An isoleucine in a loop of this tautomerase from Pseudomonadota offers a nonpolar surface right beside a glutamate, and the starting design, a 64-residue helical minibinder, lays a tryptophan and a tyrosine against it. All structures and binding outcomes here are computed rather than measured.

Target sequence: MPITLTIPDGLLSPTAQAEAFAALTEAVLEVSGLNGNAFMTSNVVGSINVLPREHVLVAGKPAQAAFVELKLPEIALATPEAKRTFIEKATDVVERAAGGRLQRDHIWSNIVYAPDGAWGIAGRSYDNGDLISAITGSAA

Starting binder: SELEREHREAEKRMLKAKRAFFRYLARTTDRNSKEYRDLSAAKQTAWIDYAKAYIAVKIERARQ

This is the structural model for those sequences.
């Protein structure tokens, strides 16, 4: 379940970046209800993309902004409540990490879903049943 | 249908288990207690039940 955090250079220190990404990872796990599940935990992955300041844009102009994208299989965070909760938590994480240097209305977050069977891990396609079986098999 | 009702009931149980888990985290940061482990297991089990019911509804709808 890839998380992408995109920010302009200088907005977050390297420590703040790492802490923000760790908190985003925890938010995915907790909101899914699958924190502590080994399969889920090892498959929450992602990247921090630090761009030149002039390449982060709002209304077509350079601006301080942050973008969070979460890619999910269809069965993850499927309820409207789960989506709302993740978006709120992700926004809070980024706002806190920026320490007042970023206004809340300059934080965008979205969830992007792959269709059934379009989830690849280690060269294997997982449909909804495959994912549930993997999660069930790693349930502690 | 009966599958749709079962899916809605499983969703309610899953949401209830998640709320109980988050209420615990609002009270304390102790992730090593028996209560934390019990709440974590309950929400995971409830999610698995919900996910199976969700798939059953999808299969039923695809046959129609």
């Amino acid at each position: 379940m890839p998380i992408t955090l995109t920010i302009p250079d200088g907005l977050l220190s390297p420590t703040a970046q790492a802490e923000a990404f760790a908190a985003l990872t925890e938010a995915v796990l907790e909101v899914s209800g699958l924190n502590g599940n080994a399969f889920m935990t090892s498959n929450v992955v992602g990247s921090i993309n630090v761009l030149p300041r002039e390449h982060v844009l709002v209304a077509g102009k350079p601006a301080q902004a942050a973008f969070v994208e979460l890619k999910l299989p269809e069965i993850a965070l499927a309820t409207p409540e789960a989506k709302r909760t993740f978006i709120e938590k992700a926004t809070d994480v980024v706002e806190r990490a920026a320490g007042g240097r970023l206004q809340r209305d300059h934080i965008w977050s979205n969830i992007v879903y792959a269709p059934d069977g379009a989830w690849g891990i280690a060269g294997r396609s997982y449909d909804n049943g495959d994912l549930i079986s993997a999660i069930t098999g790693s349930a502690a | 249908s009966e599958l749709e009702r079962e899916h809605r009931e499983a969703e309610k149980r899953m949401l209830k288990a998640k709320r109980a888990f988050f209420r615990y985290l609002a009270r304390t940061t102790d992730r090593n207690s028996k209560e934390y482990r019990d709440l974590s297991a309950a929400k995971q089990t409830a999610w698995i039940d919900y996910a199976k019911a969700y798939i059953a509804v999808k299969i039923e709808r695809a046959r129609q």

Each mutant of the binder is made from, and compared with, the best design so far, called the baseline.

## Mutant 1: F22S/Y50I

Binder Phe22, in the first helix, rests on target Glu30, and binder Tyr50, in the second, on target Thr79. With serine and isoleucine in their places, predicted binding is weaker. No reliable pose emerges, so the loss of aromatic surface is only a possible cause.

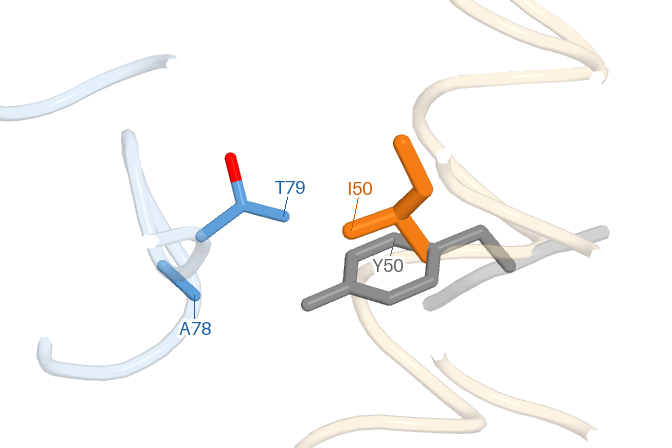
Y50I near target Ala78 and Thr79, with the old side chain gray, the new one orange and target residues blue. Only one of the repeated predictions is pictured each time, with dashes for its possible hydrogen bonds; the text counts only contacts that most of the models share.

## Mutant 2: K18E

This edit reverses a charge in the first helix, where binder Lys18 hydrogen-bonds to the target's Val31 backbone, touches Gly33 and forms a salt bridge with Glu81. The mutant comes out ahead in the prediction and becomes the baseline.

Binder Glu18 lies against target Thr79 and hydrogen-bonds to it, despite the like charge of target Glu81 nearby. Other contacts shift too: binder Phe21 moves onto target Glu30, and binder Phe22 onto target Glu81. The gain may therefore reflect a better seating of the whole helix.

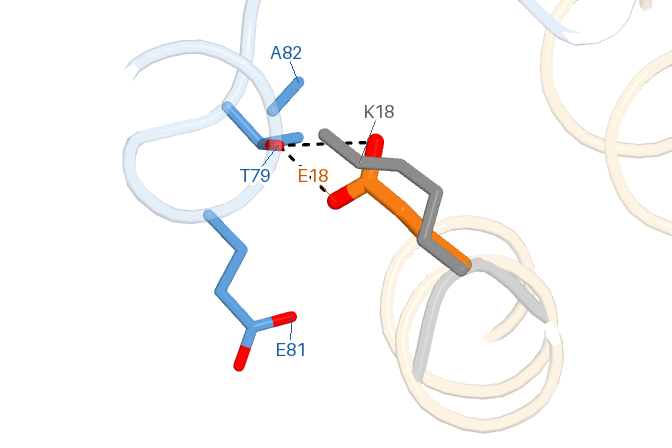
K18E with target Thr79, Glu81 and Ala82, the old binder laid onto the new pose.

## Mutant 3: K43Y/W47F

In the second helix, binder Lys43 hydrogen-bonds to the backbone of target Val31 and Ser32. Binder Trp47 does the same at target Ile75 while nestling against it, Ile132 and Ile135. The edits reduce predicted binding.

Tyr43 still reaches the target backbone, but Phe47 touches only target Leu34. Phenylalanine has no ring NH to donate, and its departure from the isoleucines is a plausible cause, though neither edit is tested alone.

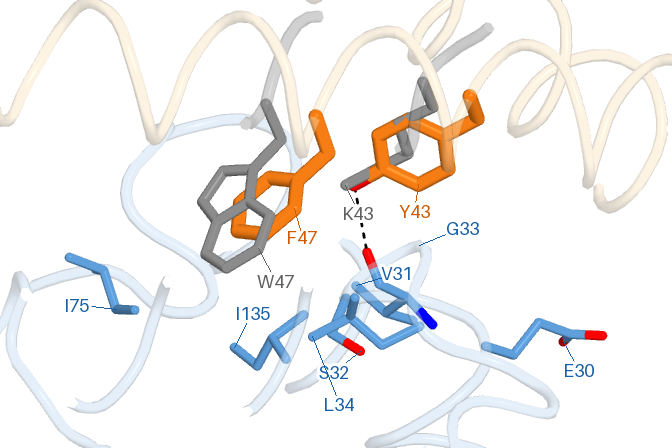
K43Y/W47F with target Val31, Ser32, Gly33, Leu34, Ile75 and Ile135.

## Mutant 4: F22N/K58L

Binder Phe22 now sits among target Val31, Glu81, Ala82 and Thr85, while binder Lys58, late in the second helix, pairs with target Glu74 and Asp116. Asparagine and leucine leave the mutant far behind in the prediction, without a dependable pose. Giving up both a well-surrounded ring and a complementary charge probably explains the drop.

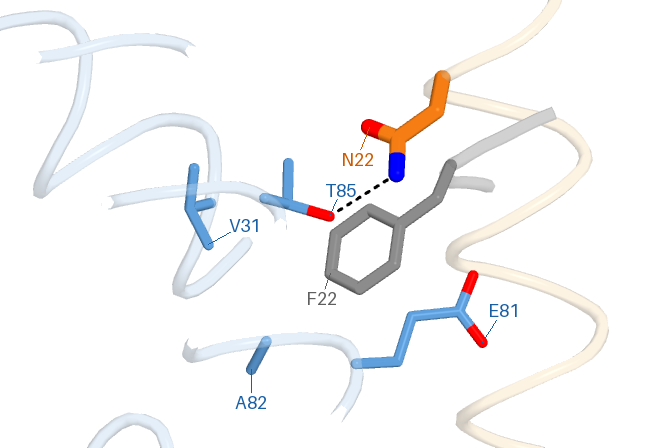
F22N with target Val31, Glu81, Ala82 and Thr85.

## Mutant 5: R31Y

From the loop between the binder's helices, Arg31 lies against target Glu30 and forms a salt bridge with it, close to the positive target Lys89. With tyrosine here, predicted binding is much weaker and the binder cannot be placed with confidence. The salt bridge seems to be worth more than any relief from repulsion.

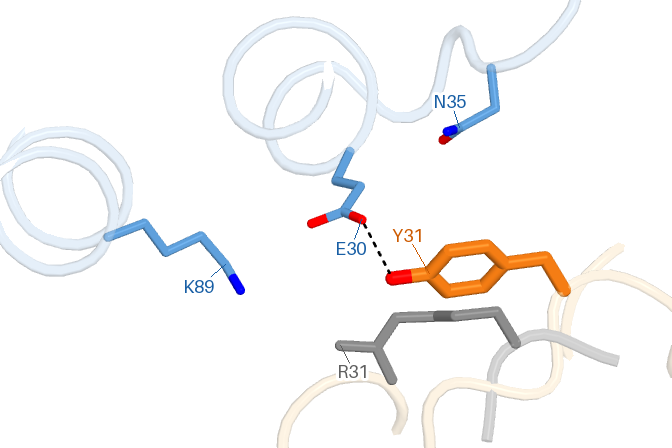
R31Y with target Glu30, Asn35 and Lys89.

## Mutant 6: Y36E

Binder Tyr36, early in the second helix, hydrogen-bonds to target Glu30 and Asn35. Changing it to glutamate sharply reduces predicted binding. The new side chain only grazes target Asn35, and binder Phe21 loses its contact with target Glu30. Glutamate is probably too short to stand in for tyrosine, and its charge is ill suited to an acidic partner.

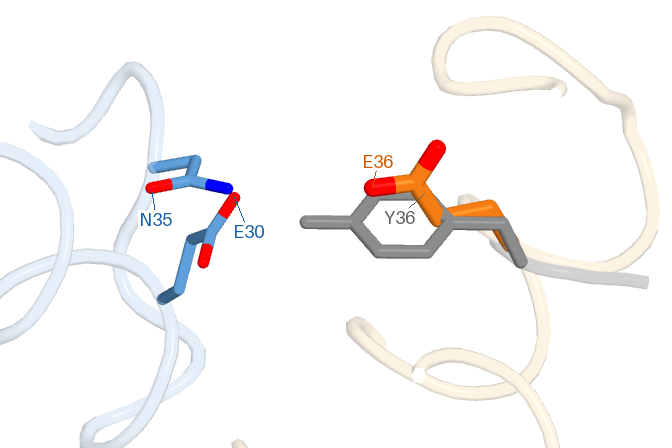
Y36E with target Glu30 and Asn35.

## Mutant 7: E18L/F21K

Leucine replaces binder Glu18, the hydrogen-bond partner of target Thr79, and lysine replaces binder Phe21, which leans on target Glu30. The pair comes out far behind in the prediction. Leucine cannot keep the side-chain hydrogen bond and lysine lacks a flat face, but with no trustworthy pose the cause stays open.

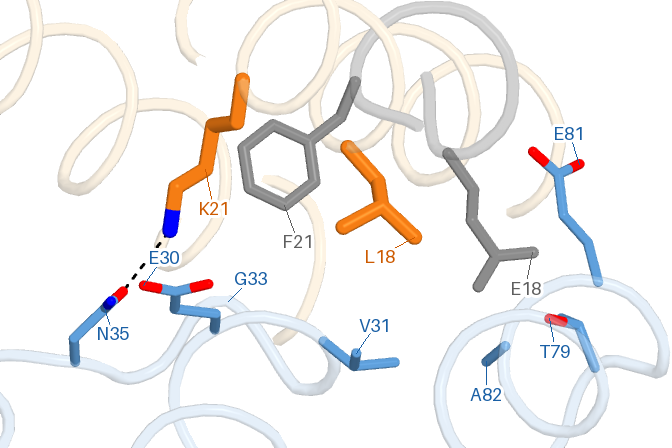
E18L/F21K with target Glu30, Val31, Gly33, Asn35, Thr79 and Glu81.

## Mutant 8: F22H/I48H

Histidine goes in for binder Phe22, in its niche between target Val31 and Ala82, and for binder Ile48, which meets target Thr136 from the second helix. Predicted binding is greatly reduced, and the pose is uncertain. Histidine may be too polar for one or both of these packing positions.

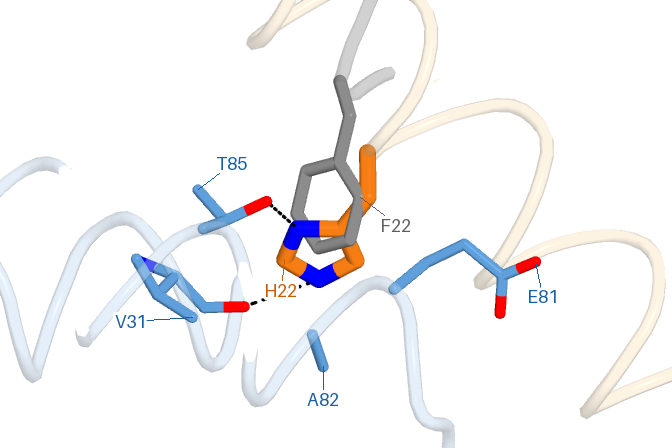
F22H with target Val31, Glu81, Ala82 and Thr85.

## Mutant 9: E18N

Binder Glu18, on target Thr79 and near target Glu81, becomes a shorter, neutral asparagine. Predicted binding is weaker. Asn18 keeps the hydrogen bond and removes the like-charge pairing, yet no longer packs against the threonine. This suggests that reach matters more here than avoiding the neighboring acid.

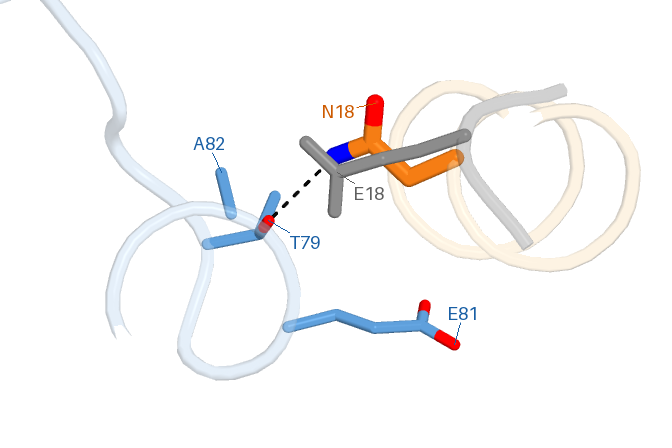
E18N with target Thr79, Glu81 and Ala82.

## Mutant 10: E18N/R31T

The same edit opposite target Thr79 is joined by threonine in place of binder Arg31, the salt-bridge partner of target Glu30. This time predicted binding is much weaker, with no convincing pose. The fall exceeds that of E18N alone, which points to an added cost from losing the arginine.

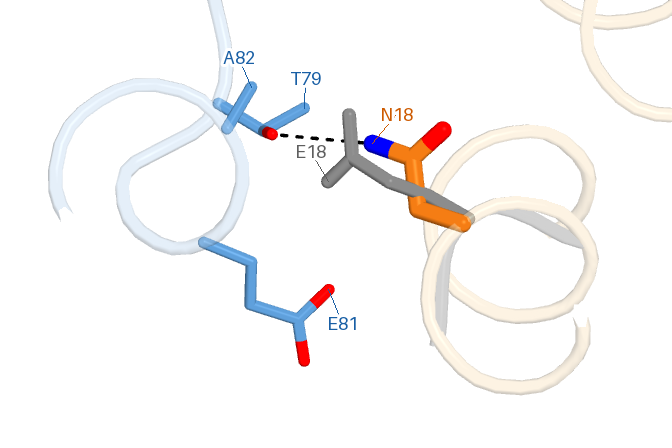
E18N beside target Thr79, Glu81 and Ala82.

## Mutant 11: Y54I/I55H

In the second helix, binder Tyr54 covers target Glu74 and Ile75 and hydrogen-bonds to the former, while binder Ile55 touches target Asn128. Predicted binding is essentially unchanged, and the baseline stays.

Ile54 preserves the packing without the hydrogen bond, and His55 meets target Asn128 and Gly129. These positions appear tolerant, although a gain at one could be masking a loss at the other.

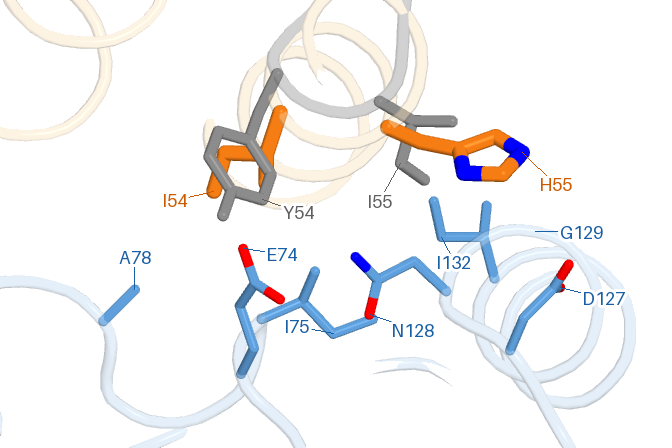
Y54I/I55H with target Glu74, Ile75, Asn128 and Gly129.

## Mutant 12: R31H

Histidine takes the place of binder Arg31 opposite target Glu30. The mutant falls far behind in the prediction. His31 hydrogen-bonds to the glutamate, but the salt bridge is gone, as is binder Tyr36's bond to the same residue. A short, mostly neutral ring seems a poor substitute for a long cation.

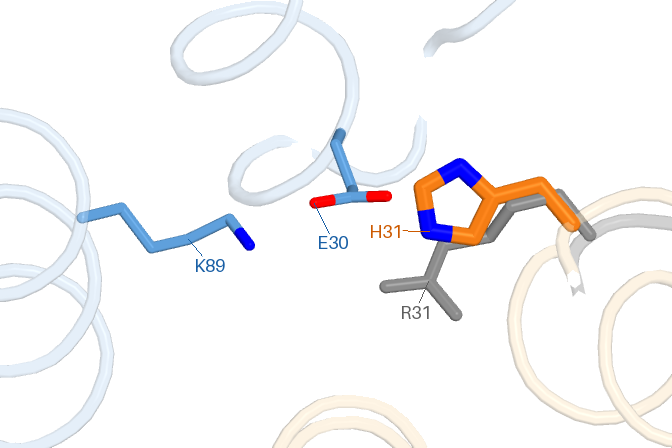
R31H with target Glu30 and Lys89.

## Mutant 13: M14L/F22Y

Both edits lie in the first helix, where binder Met14 touches target Thr79 and binder Phe22 contacts target Val31, Glu81, Ala82 and Thr85. Predicted binding is improved, and both join K18E in the baseline.

Leu14 stays on the threonine. Tyr22 keeps the ring's contacts and adds a hydrogen bond to the backbone of target Val31. That bond is an appealing explanation, since it costs no packing, but the leucine may contribute too.

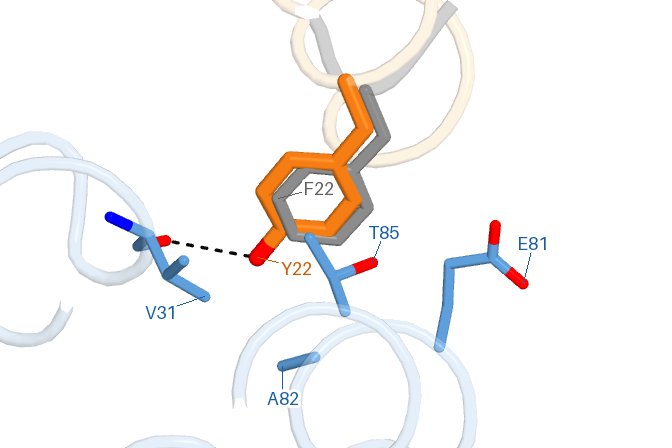
F22Y with target Val31, Glu81, Ala82 and Thr85.

## Mutant 14: E18Q/K43G

Binder Glu18, on target Thr79, becomes its neutral amide, and binder Lys43 gives up a side chain that runs along target Ser32 and Gly33 and bonds to the serine's backbone. The result is weaker predicted binding.

Gln18 reproduces glutamate's contacts, whereas Gly43 makes no lasting contact. Glycine also tends to destabilize helices, making it the likelier cause, though the lost charge at position 18 may matter.

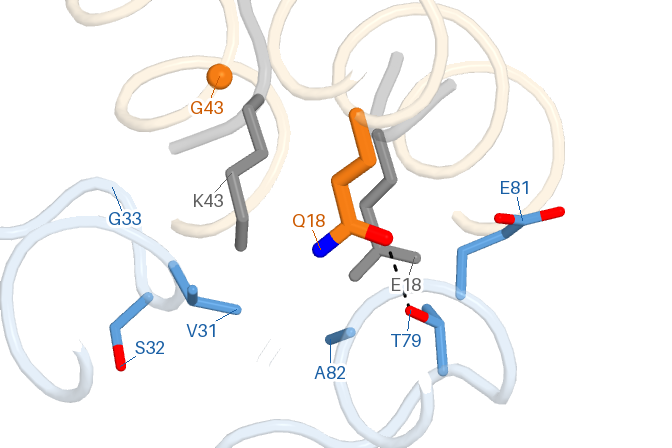
E18Q/K43G with target Ser32, Gly33, Thr79 and Glu81.

## Mutant 15: E18K/Q44S

Lysine returns in place of binder Glu18, opposite target Thr79, and serine replaces binder Gln44, which rests on target Leu34 from the second helix. Predicted binding is strongly reduced, and no clear pose is found. The direction agrees with the earlier preference for glutamate over lysine, but the serine's share is unknown.

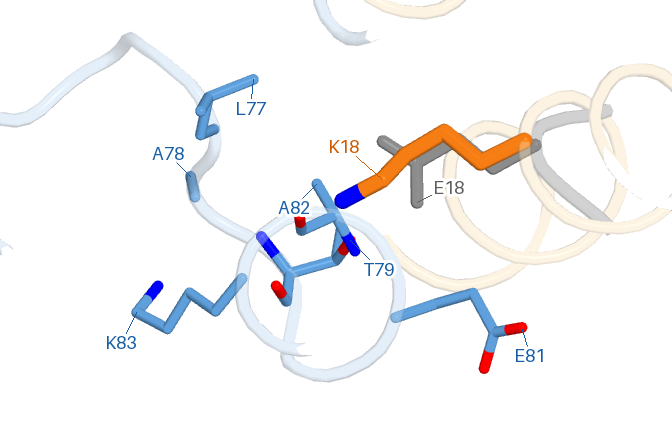
E18K with target Ala78, Thr79, Glu81 and Ala82, the mutant laid onto the earlier design's pose.

## Mutant 16: W47Y/K58H

Binder Trp47 lies against target Ile75 and Ile135 and bonds to the former's backbone, while binder Lys58 pairs with target Glu74. With tyrosine and histidine, the design comes out far behind in the prediction.

Tyr47 retains the backbone bond and touches target Ile75 and Ile132, but His58 finds no stable partner. The missing salt bridge, the smaller ring or both could be responsible.

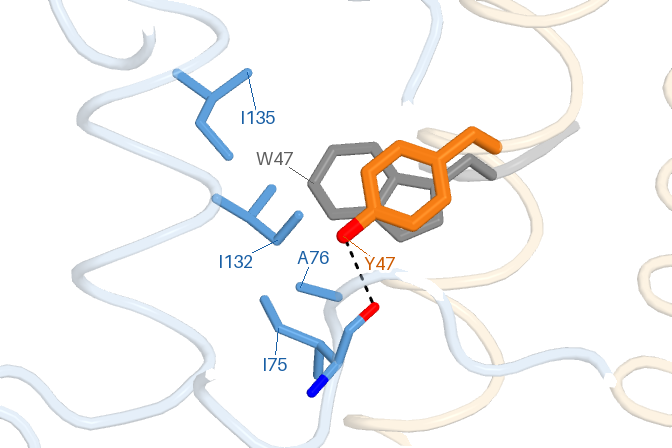
W47Y with target Ile75, Ala76, Ile132 and Ile135.

## Mutant 17: Y50W/I55N

Binder Tyr50, which touches target Ala78, grows to tryptophan, and binder Ile55, against target Asn128 and Ile132, becomes asparagine. Predicted binding is stronger, so both edits enter the baseline.

Trp50 spans target Ala78 and Ile75, and Asn55 hydrogen-bonds to target Asn128. Wider cover of the nonpolar loop and a polar match for the amide are both plausible gains, and their shares cannot be separated.

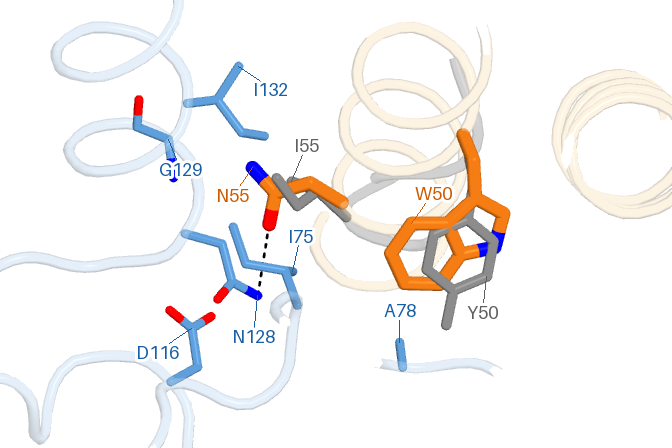
Y50W/I55N with target Ile75, Ala78, Asn128 and Ile132.

## Mutant 18: R31Y/A51W

Tyrosine again replaces binder Arg31 at target Glu30, while binder Ala51, facing target Ile132 from the second helix, becomes tryptophan. Predicted binding is far weaker.

Tyr31 hydrogen-bonds to the glutamate, but the salt bridge disappears, and binder Phe21 and Tyr36 lose their contacts with it. Trp51 reaches target Ile75, Asn128 and Ile132 without rescuing the design. Since R31Y alone is costly in an earlier baseline, this says little about the tryptophan.

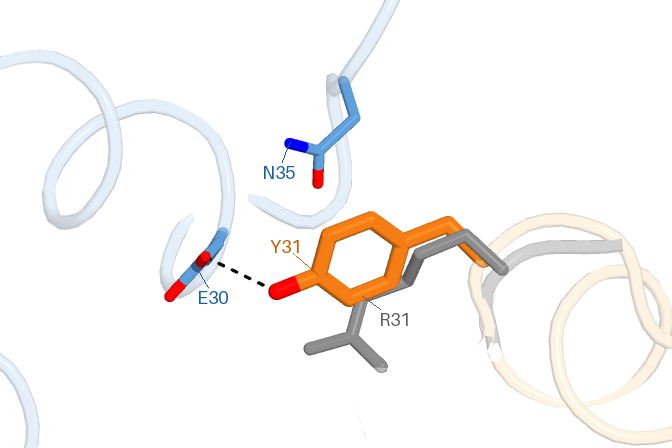
R31Y with target Glu30 and Asn35, the old binder laid onto the new pose.

## What this target wants

The best design is mutant 17, which carries M14L/K18E/F22Y/Y50W/I55N. It comes out far ahead of the start in the prediction, with a confidently modelled interface.

Final binder: SELEREHREAEKRLLKAERAFYRYLARTTDRNSKEYRDLSAAKQTAWIDWAKAYNAVKIERARQ

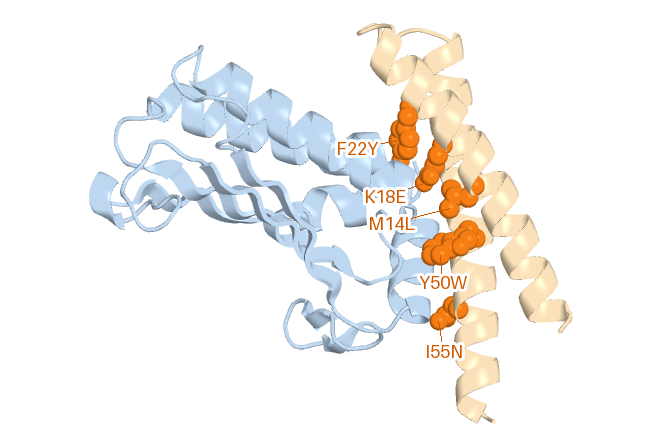
The final complex, with the target pale blue, the binder pale orange and side chains that differ from the start as orange spheres.

The clearest preferences come from single edits. Around target Glu30, the predictions favor a long positive side chain, binder Arg31, together with binder Tyr36, which also reaches target Asn35. Histidine or tyrosine at 31 and glutamate at 36 are to be avoided. Opposite target Thr79, they favor binder Glu18, which both packs and hydrogen-bonds, over lysine or asparagine, even with target Glu81 close by.

Paired edits give softer guidance. The predictions favor a large aromatic at binder position 22, with the tyrosine of the best design bonding to the backbone of target Val31, and tryptophans at binder positions 47 and 50 around target Ile75. They also favor keeping binder Lys43 by target Ser32 and binder Lys58 by target Glu74. Mutants that put serine, asparagine or histidine at 22, shrink Trp47 or remove either lysine all fall behind. Binder positions 54 and 55 look the most open to variation, with Asn55 offering a polar partner to target Asn128.